A helical surface that mixes greasy side chains with charges of both signs poses a double problem: a binder must cover the nonpolar patches without burying a charge that has no partner. The surface here belonged to a RelE/ParE family toxin of a type II toxin-antitoxin system from Phenylobacterium, and the binder was an antibody Fv. All structures and binding outcomes were computed from models of the complex rather than measured.

The target sequence was: MKVLISGPAQSDLRAAFEFLREHNPRTAFAQMDDLLATIRGLEDLSARGRLGRIAGTRELVARTGHVIAYLLRADAVVILRIRHGRQDWPA

The starting Fv was: VH: EVQLQQSGPVLVKPGASVKISCKASGYTYYNAYYHWVRQSNGKSLEWIGRIRTGSGKTSYKHNFKDKASLTVDKSSSTAYMELHSLTSEDSAVYYCARNVFIYWGQGTTLTVSS VL: QAVVTQESALTTSPGETVTLTCRSSTGADTNGNSANWVQEKPDHLFTGLIAGMLMQGPGVPARFSGSLIGDKAALTITGAQTEDEAIYFCALWYSKNWVFGGGTKLTVL

The predicted pose of the binder on its target:
């Protein structure tokens, strides 16, 4: 099952990286690598996220504190949004 | 800045095993992977596998599963790749990399002389 | 096995914009959640430029950017400089493996 990242989710990833680079530059790449690996893991374990707040969606909380909102299609996982839980970036 | 320092060049006979080291400095080790890559004779790069620093969990490209063994020593911030049953086709420059492929070691030249 | 295809060579001039592309033979896993771009300069000097399709490495000049164009990953150099003459590799994630392209030799004249 392939993983597709929506335009809004791509923008969310960009914003997350810029925030981490500004506030925690030594770990920014490692944290983003972990976040992206979590997203790629949905390739195999697409149903691992809990049911989302919006009907038809699922949510997965990454170790970085980001919430990944996605939906399942017949042959794809579509990443809708990526947000940090209440502005707490890891130090 | 992150730096990756690899062990020096190695010359061995066919059938031997070697162990290459990659010491990391300059940042924290949590939730990080070491990746191993080789470049034969100025050709394209081949991904060998990866190891996660926290758990020691490994993944290998299928054609390297019986060729390479990856380990990590968390206390010394050092990753190791052991290569087995070497042939002349294993002669290459071997690299470690981190943050997928942002940070690179200087390379370790392996020469397997028949 | 997936093959990752890059242009073998490109030529540009200082100040020009040049785009390098990277595509999986299957087309399935190039939609940008994996693309990494790496520069090789003489004496096997490897530097990571872009991780995860869009994350510029530390100290990498702003002229380097990553993007998606359809099912291809792209590296764009806006205002190429003579020091950008190098070999550029892309890597894509496919079937739980990283797969490198053959590299693009960029000449800047």
């Amino acid at each position: 099952m392939k993983v597709l990242i929506s335009g809004p989710a791509q923008s969310d990833l960009r914003a997350a990286f810029e925030f981490l680079r500004e506030h925690n530059p030594r770990t920014a790449f490692a944290q983003m690598d972990d976040l992206l690996a979590t997203i790629r893991g949905l390739e195999d374990l697409s149903a691992r996220g809990r049911l989302g707040r919006i009907a038809g969606t699922r949510e997965l909380v990454a170790r970085t504190g980001h919430v990944i909102a996605y939906l399942l299609r017949a042959d794809a996982v579509v990443i809708l949004r990526i947000r940090h839980g209440r502005q707490d970036w890891p130090a | 800045e992150v730096q990756l320092q690899q062990s020096g060049p190695v010359l061995v006979k066919p059938g031997a095993s070697v162990k290459i080291s990659c010491k990391a400095s300059g940042y924290t080790y949590y939730n990080a992977y070491y990746h191993w890559v080789r470049q034969s004779n100025g050709k394209s790069l081949e991904w060998i596998g990866r190891i996660r620093t926290g758990s020691g969990k490994t993944s290998y490209k299928h054609n390297f599963k019986d060729k390479a063994s990856l380990t990590v020593d968390k206390s010394s911030s050092t990753a190791y790749m052991e290569l087995h049953s070497l042939t002349s086709e294993d002669s290459a420059v071997y690299y470690c990399a981190r943050n997928v492929f942002i940070y690179w070691g200087q390379g370790t030249t392996l020469t397997v002389s028949s | 096995q997936a093959v990752v295809t890059q242009e073998s060579a490109l030529t540009t001039s200082p100040g020009e914009t040049v785009t390098l592309t990277c595509r999986s033979s299957t087309g399935a896993d190039t939609n940008g959640n994996s693309a990494n771009w790496v520069q090789e300069k003489p004496d096997h000097l490897f530097t990571g430029l872009i991780a995860g399709m869009l994350m510029q490495g530390p100290g990498v000049p702003a002229r380097f950017s990553g993007s998606l164009i359809g099912d291809k990953a792209a590296l764009t150099i806006t205002g190429a400089q003579t020091e950008d003459e190098a070999i550029y590799f892309c890597a894509l994630w496919y079937s739980k493996n990283w797969v490198f392209g053959g590299g693009t030799k960029l000449t800047v004249l």

Binder residues carry the prefix HC (heavy chain) or LC (light chain), and residues without a prefix are the target's. Numbering runs sequentially along each chain and follows no antibody scheme. Each variant was compared with the parent, the best design up to that point.

The first variant combined HC G26D, LC P58V and LC W93K. HC G26 had no stable contact, LC P58 rested on F29, and LC W93 lay against R40 and hydrogen-bonded to E43. The variant's predicted grip was about as tight as before, and the parent stayed. The binder shifted, the valine left F29, and the lysine faced the like charge of R40. Salt bridges to D34 and D44 disappeared, perhaps offset by new contacts with R26 and R40.

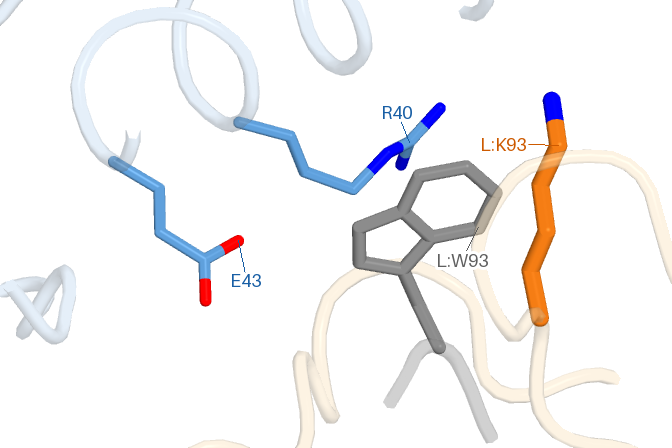
LC W93K is shown beside R40 and E43, with the old side chain gray, the new one orange and target residues blue. Only one of the repeated predictions is pictured each time, with dashes for its possible hydrogen bonds; a bond that most other predictions lack is treated as absent in the text.

LC D29V and LC T30K altered CDR-L1, where the aspartate grazed K2 and the threonine had no lasting partner. The pair was predicted to weaken binding greatly and was dropped. The complex could no longer be modelled reliably, a result that such sparse contacts did not explain.

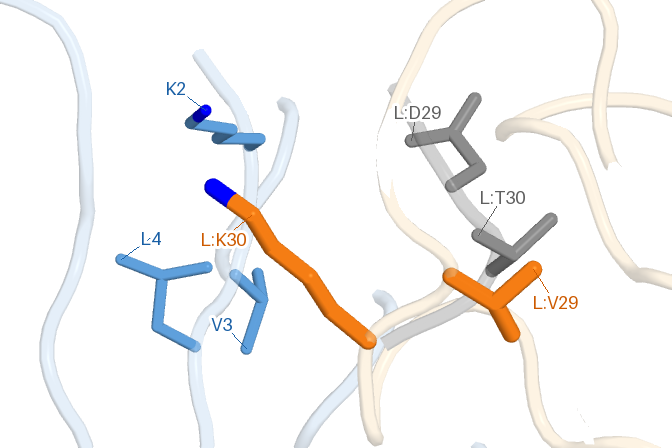
LC D29V and LC T30K are shown near K2, V3 and L4, with the variant laid onto the parent's pose.

HC N99Y and LC W98Q replaced an asparagine touching F29 and a tryptophan lying against R40. Given these substitutions, the model expected essentially unaltered binding, so neither was kept. The tyrosine reached both F29 and A30, while the glutamine only brushed R40; gain and loss may have cancelled.

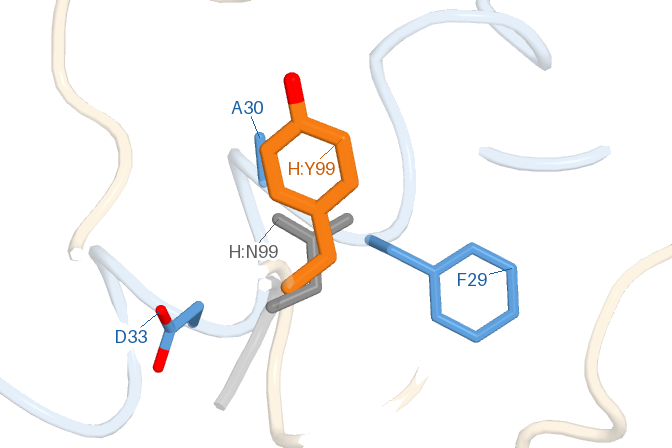
HC N99Y is shown with F29, A30 and D33.

HC N31K, HC N99D and LC Q56R came next. HC N31 hydrogen-bonded to D34 and R63, HC N99 touched F29, and LC Q56 skimmed F17, R21 and F29. The prediction was flat, and the parent stood. The lysine gave up D34 and bonded to the backbone of R63, the aspartate met F29 and A30, and the arginine's backbone bonded to R21. These exchanges apparently balanced.

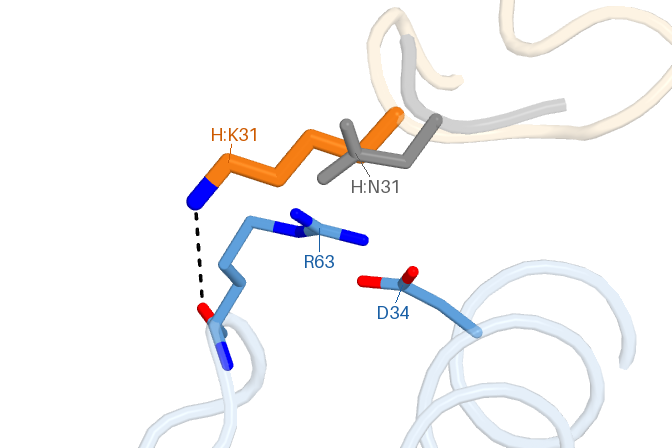
HC N31K is shown with D34 and R63.

LC N33H, at a position touching I5, was paired with LC Q56R, which again replaced the lightly engaged glutamine. After these changes, the binder was expected to bind about as before, and they were set aside. The histidine kept I5 and the arginine merely grazed F29, so little had changed at the interface.

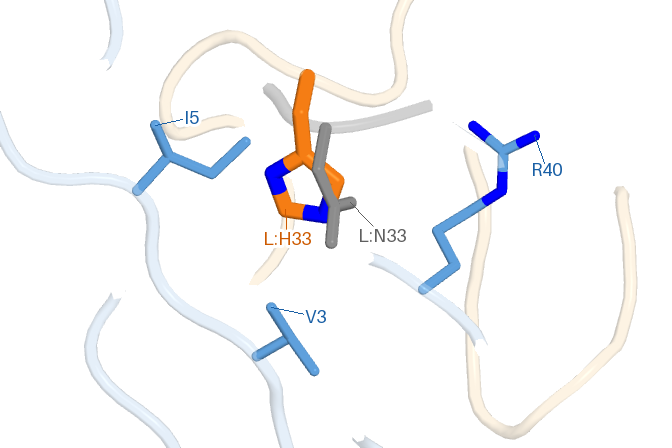
LC N33H is shown with V3, I5 and R40.

HC V100L and LC M53I changed residues that made only glancing contact with D33 and Q10, respectively. This variant's predicted grip was tighter, and it became the parent. The leucine, at the tip of CDR-H3, reached M32, D33 and L36, and its backbone hydrogen-bonded to D33. HC H35 also bonded to D33. The isoleucine found no stable partner, so the leucine's longer nonpolar reach was the likelier cause, though it was not tested alone.

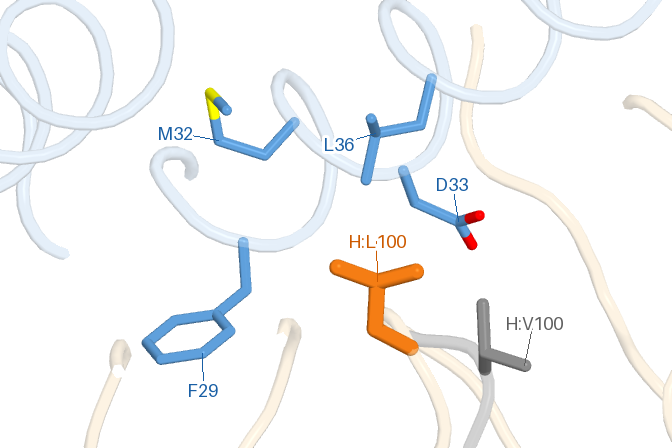
HC V100L is shown with F29, M32, D33 and L36.

HC Y29S and HC L100G shortened the tyrosine covering T27, A30 and Q31 and the leucine against M32, D33 and L36. Together they weakened predicted binding and were discarded. The serine lost touch with the target, the glycine scarcely met D33, and the HC H35 bond vanished. Lost nonpolar contact at either site could have been responsible.

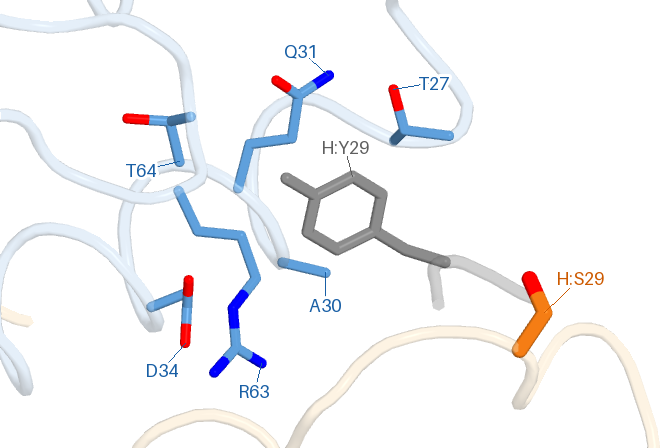
HC Y29S is shown with T27, A30, Q31, D34, R63 and T64.

HC N99D was then made alone, at a position now touching F29 and A30. Given this substitution, the model expected improved binding, and it was carried forward. The aspartate touched the same residues, so contacts did not explain the gain. Attraction to nearby R26 was conceivable, although no salt bridge appeared. The earlier flat result with HC N99D had involved another parent and two companion substitutions.

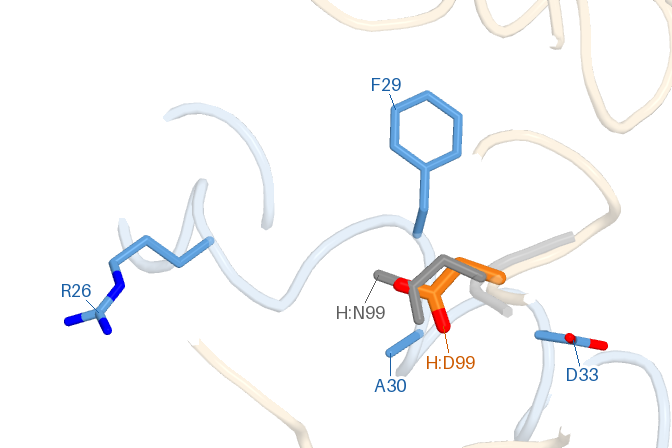
HC N99D is shown with R26, F29, A30 and D33.

HC Y27M, LC S34A and LC L54Q replaced a tyrosine against R26 and T27, a serine bonded to R40, and a leucine against R14. The computed verdict was little change, and the parent remained. The methionine disengaged and the alanine lost the hydrogen bond, while the glutamine kept R14. The lost contacts probably contributed little.

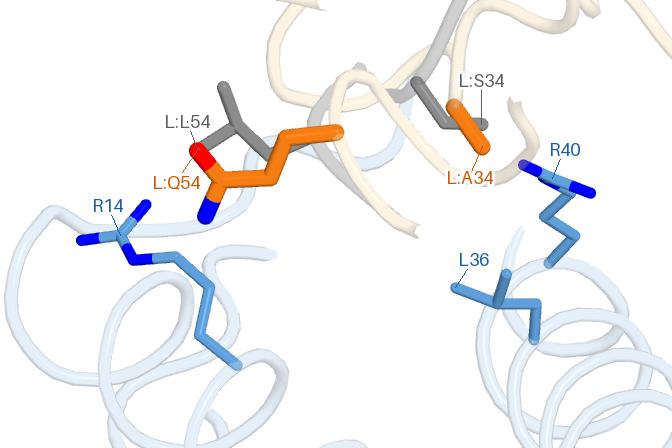
LC L54Q and LC S34A are shown with R14, L36 and R40.

HC G54A, LC M55I and LC Q56R followed. The glycine had no stable contact, the methionine lay against F17, F29 and M32, and the glutamine skimmed F17, R21 and F29. After these substitutions, the binder was predicted to bind tighter, and all three entered the parent. The isoleucine kept the methionine's partners and added R21, while HC N31 and HC Y33 bonded to D34. The alanine remained out of contact and the arginine nearly so. A branched side chain may have suited the aromatic patch, but its effect was not isolated.

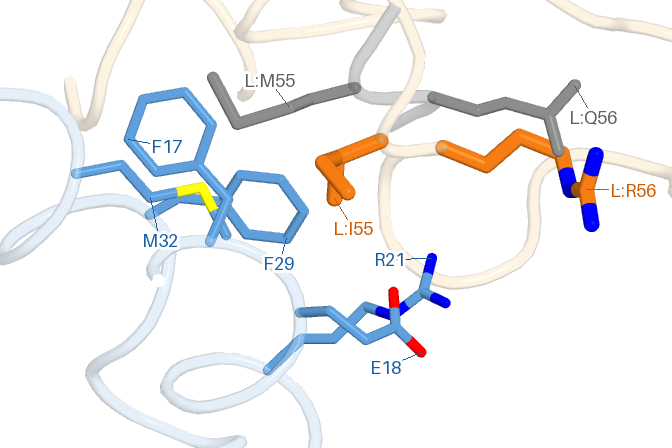
LC M55I and LC Q56R are shown with F17, E18, R21, F29 and M32.

LC D29V, LC N33H and LC L54G removed an aspartate now salt-bridged to K2, an asparagine touching L13, and the leucine against R14. The variant's modelled grip was looser, and it was not kept. The valine and histidine found no partners, the glycine hardly reached R14, and LC I55 lost M32. Both variants containing LC D29V had fared poorly, suggesting a useful aspartate, although it was never changed alone.

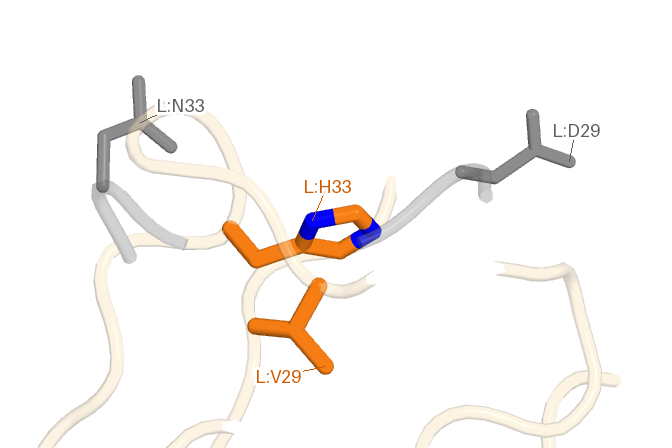
LC N33H and LC D29V are shown with the old binder laid onto the new pose and no target residue close enough to draw.

HC L100F and LC G57N enlarged the leucine against M32, D33 and L36 and a glycine that grazed F29. The pair was predicted to weaken binding sharply and was abandoned. No dependable bound arrangement emerged. A rigid ring may have been too bulky for the leucine's site, though the asparagine could also have been at fault.

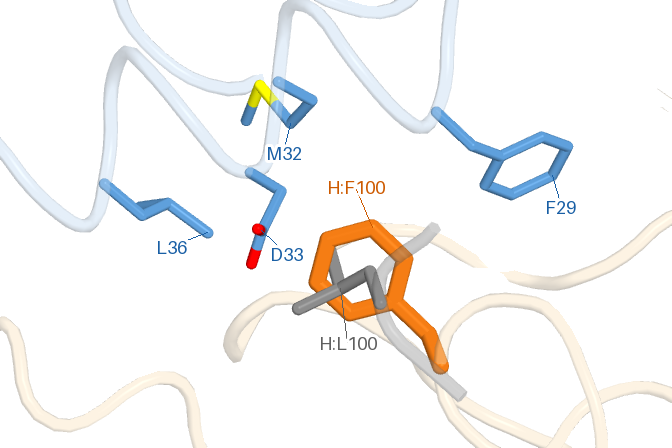
HC L100F is shown with F29, M32, D33 and L36.

HC H35R, LC G52M and LC W98S replaced the histidine bonded to D33 and two residues now only brushing F17 and R40, respectively. Given this set, the model expected much the same binding, and the parent stayed. The arginine formed a salt bridge with D33, the methionine reached L13 and M32, and the serine disengaged. However, LC I55 lost M32 and LC A51 lost F29, so new contacts may simply have displaced old ones.

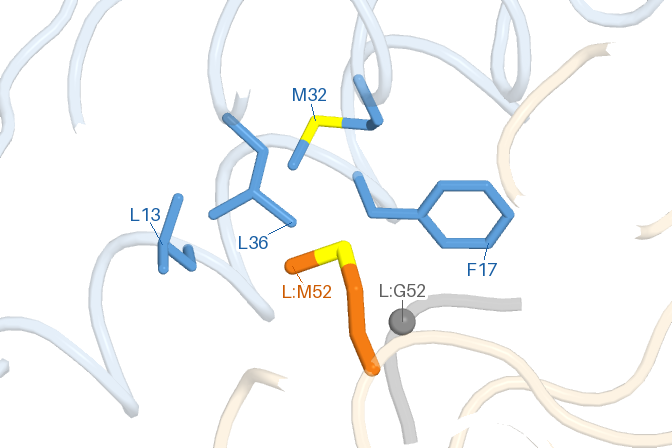
LC G52M is shown with L13, F17, M32 and L36.

HC Y29K and HC R50Q changed the tyrosine over T27, A30 and Q31 and an arginine grazing A37. Predicted binding was down, and both were dropped. Neither new residue held the target, the binder shifted, and HC N31 and HC Y33 lost their bonds to D34. HC Y30 moved onto T27 and A30, apparently without compensating. As with serine, the result suggested that the HC Y29 ring mattered.

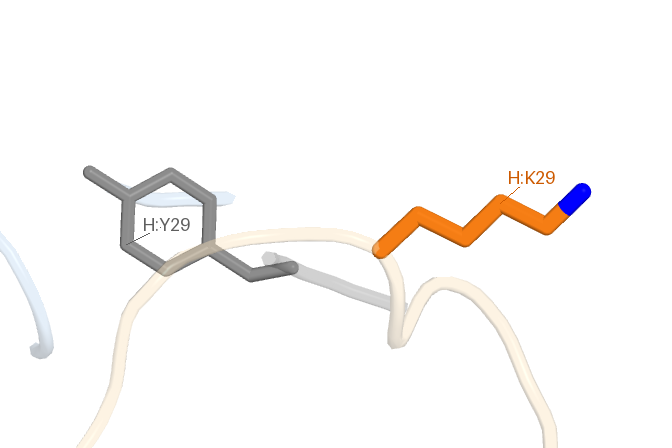
HC Y29K is shown with the old binder laid onto the new pose and no target residue within drawing range.

HC N31L, LC A51G and LC G57S altered the asparagine bonded to D34, a framework alanine against F29, and the glycine skimming F29. After these changes, the binder was expected to bind more loosely, so the parent was retained. The leucine touched D34, R63 and T64 but could not replace the hydrogen bond, and HC Y33 lost its bond to D34 too. The new glycine and serine only grazed F29. A less well paired D34 and a less covered F29 were both plausible costs.

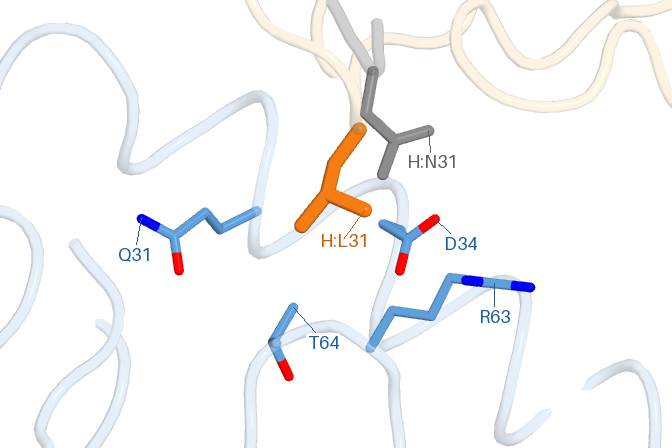
HC N31L is shown with Q31, D34, R63 and T64.

HC Y33L and LC G57A replaced a tyrosine that touched D33, D34 and A37 and bonded to D34, along with the glycine beside F29. The variant's predicted grip was tighter, and it became the parent. The leucine kept D33 and D34, while the alanine brushed R21 and F29. HC Y29 now bonded to D34, and HC R52 left the like-charged R63 and bonded to T38. The smaller leucine may have permitted this rearrangement, although the alanine's share was unknown.

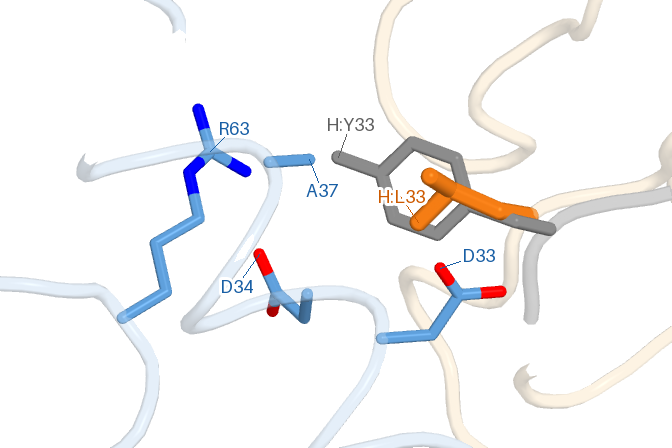
HC Y33L is shown with D33, D34, A37 and R63.

This was the best design overall, with a confidently modelled interface and predicted binding far better than at the start. It carried HC Y33L, HC G54A, HC N99D, HC V100L, LC M53I, LC M55I, LC Q56R and LC G57A.

Its sequence was: VH: EVQLQQSGPVLVKPGASVKISCKASGYTYYNALYHWVRQSNGKSLEWIGRIRTASGKTSYKHNFKDKASLTVDKSSSTAYMELHSLTSEDSAVYYCARDLFIYWGQGTTLTVSS VL: QAVVTQESALTTSPGETVTLTCRSSTGADTNGNSANWVQEKPDHLFTGLIAGILIRAPGVPARFSGSLIGDKAALTITGAQTEDEAIYFCALWYSKNWVFGGGTKLTVL

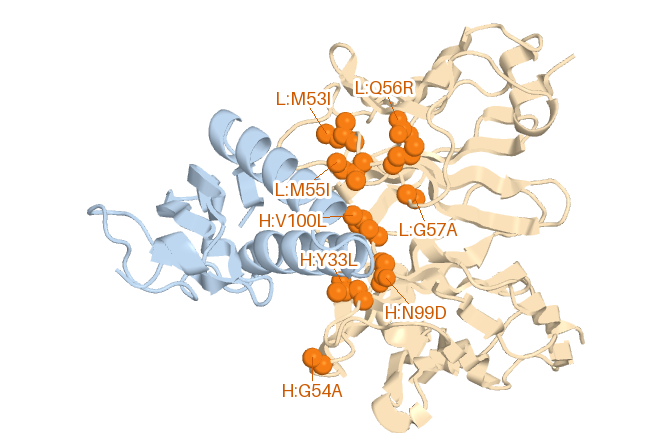
The whole final complex is shown with the target pale blue, the binder pale orange and side chains that differ from the start as orange spheres.

The predictions favored medium-sized aliphatic side chains on the target's nonpolar patch: HC L100 against M32 and L36, and LC I55 against F17, F29 and M32, with LC A51, LC P58 and HC I102 around F29. They favored aspartate over asparagine at HC 99 and a tyrosine at HC 29 covering T27, A30 and Q31. The neighboring acids had polar partners, HC H35 for D33 and HC Y29, HC N31 and HC R52 for D34, with leucine fitting alongside at HC 33. LC W93 and LC K96 engaged R40, E43 and D44, although a variant that disrupted these contacts was predicted to bind about as well. The substitutions to avoid, each seen only in combination, were glycine or phenylalanine at HC 100, serine or lysine at HC 29, leucine at HC 31 and valine at LC 29.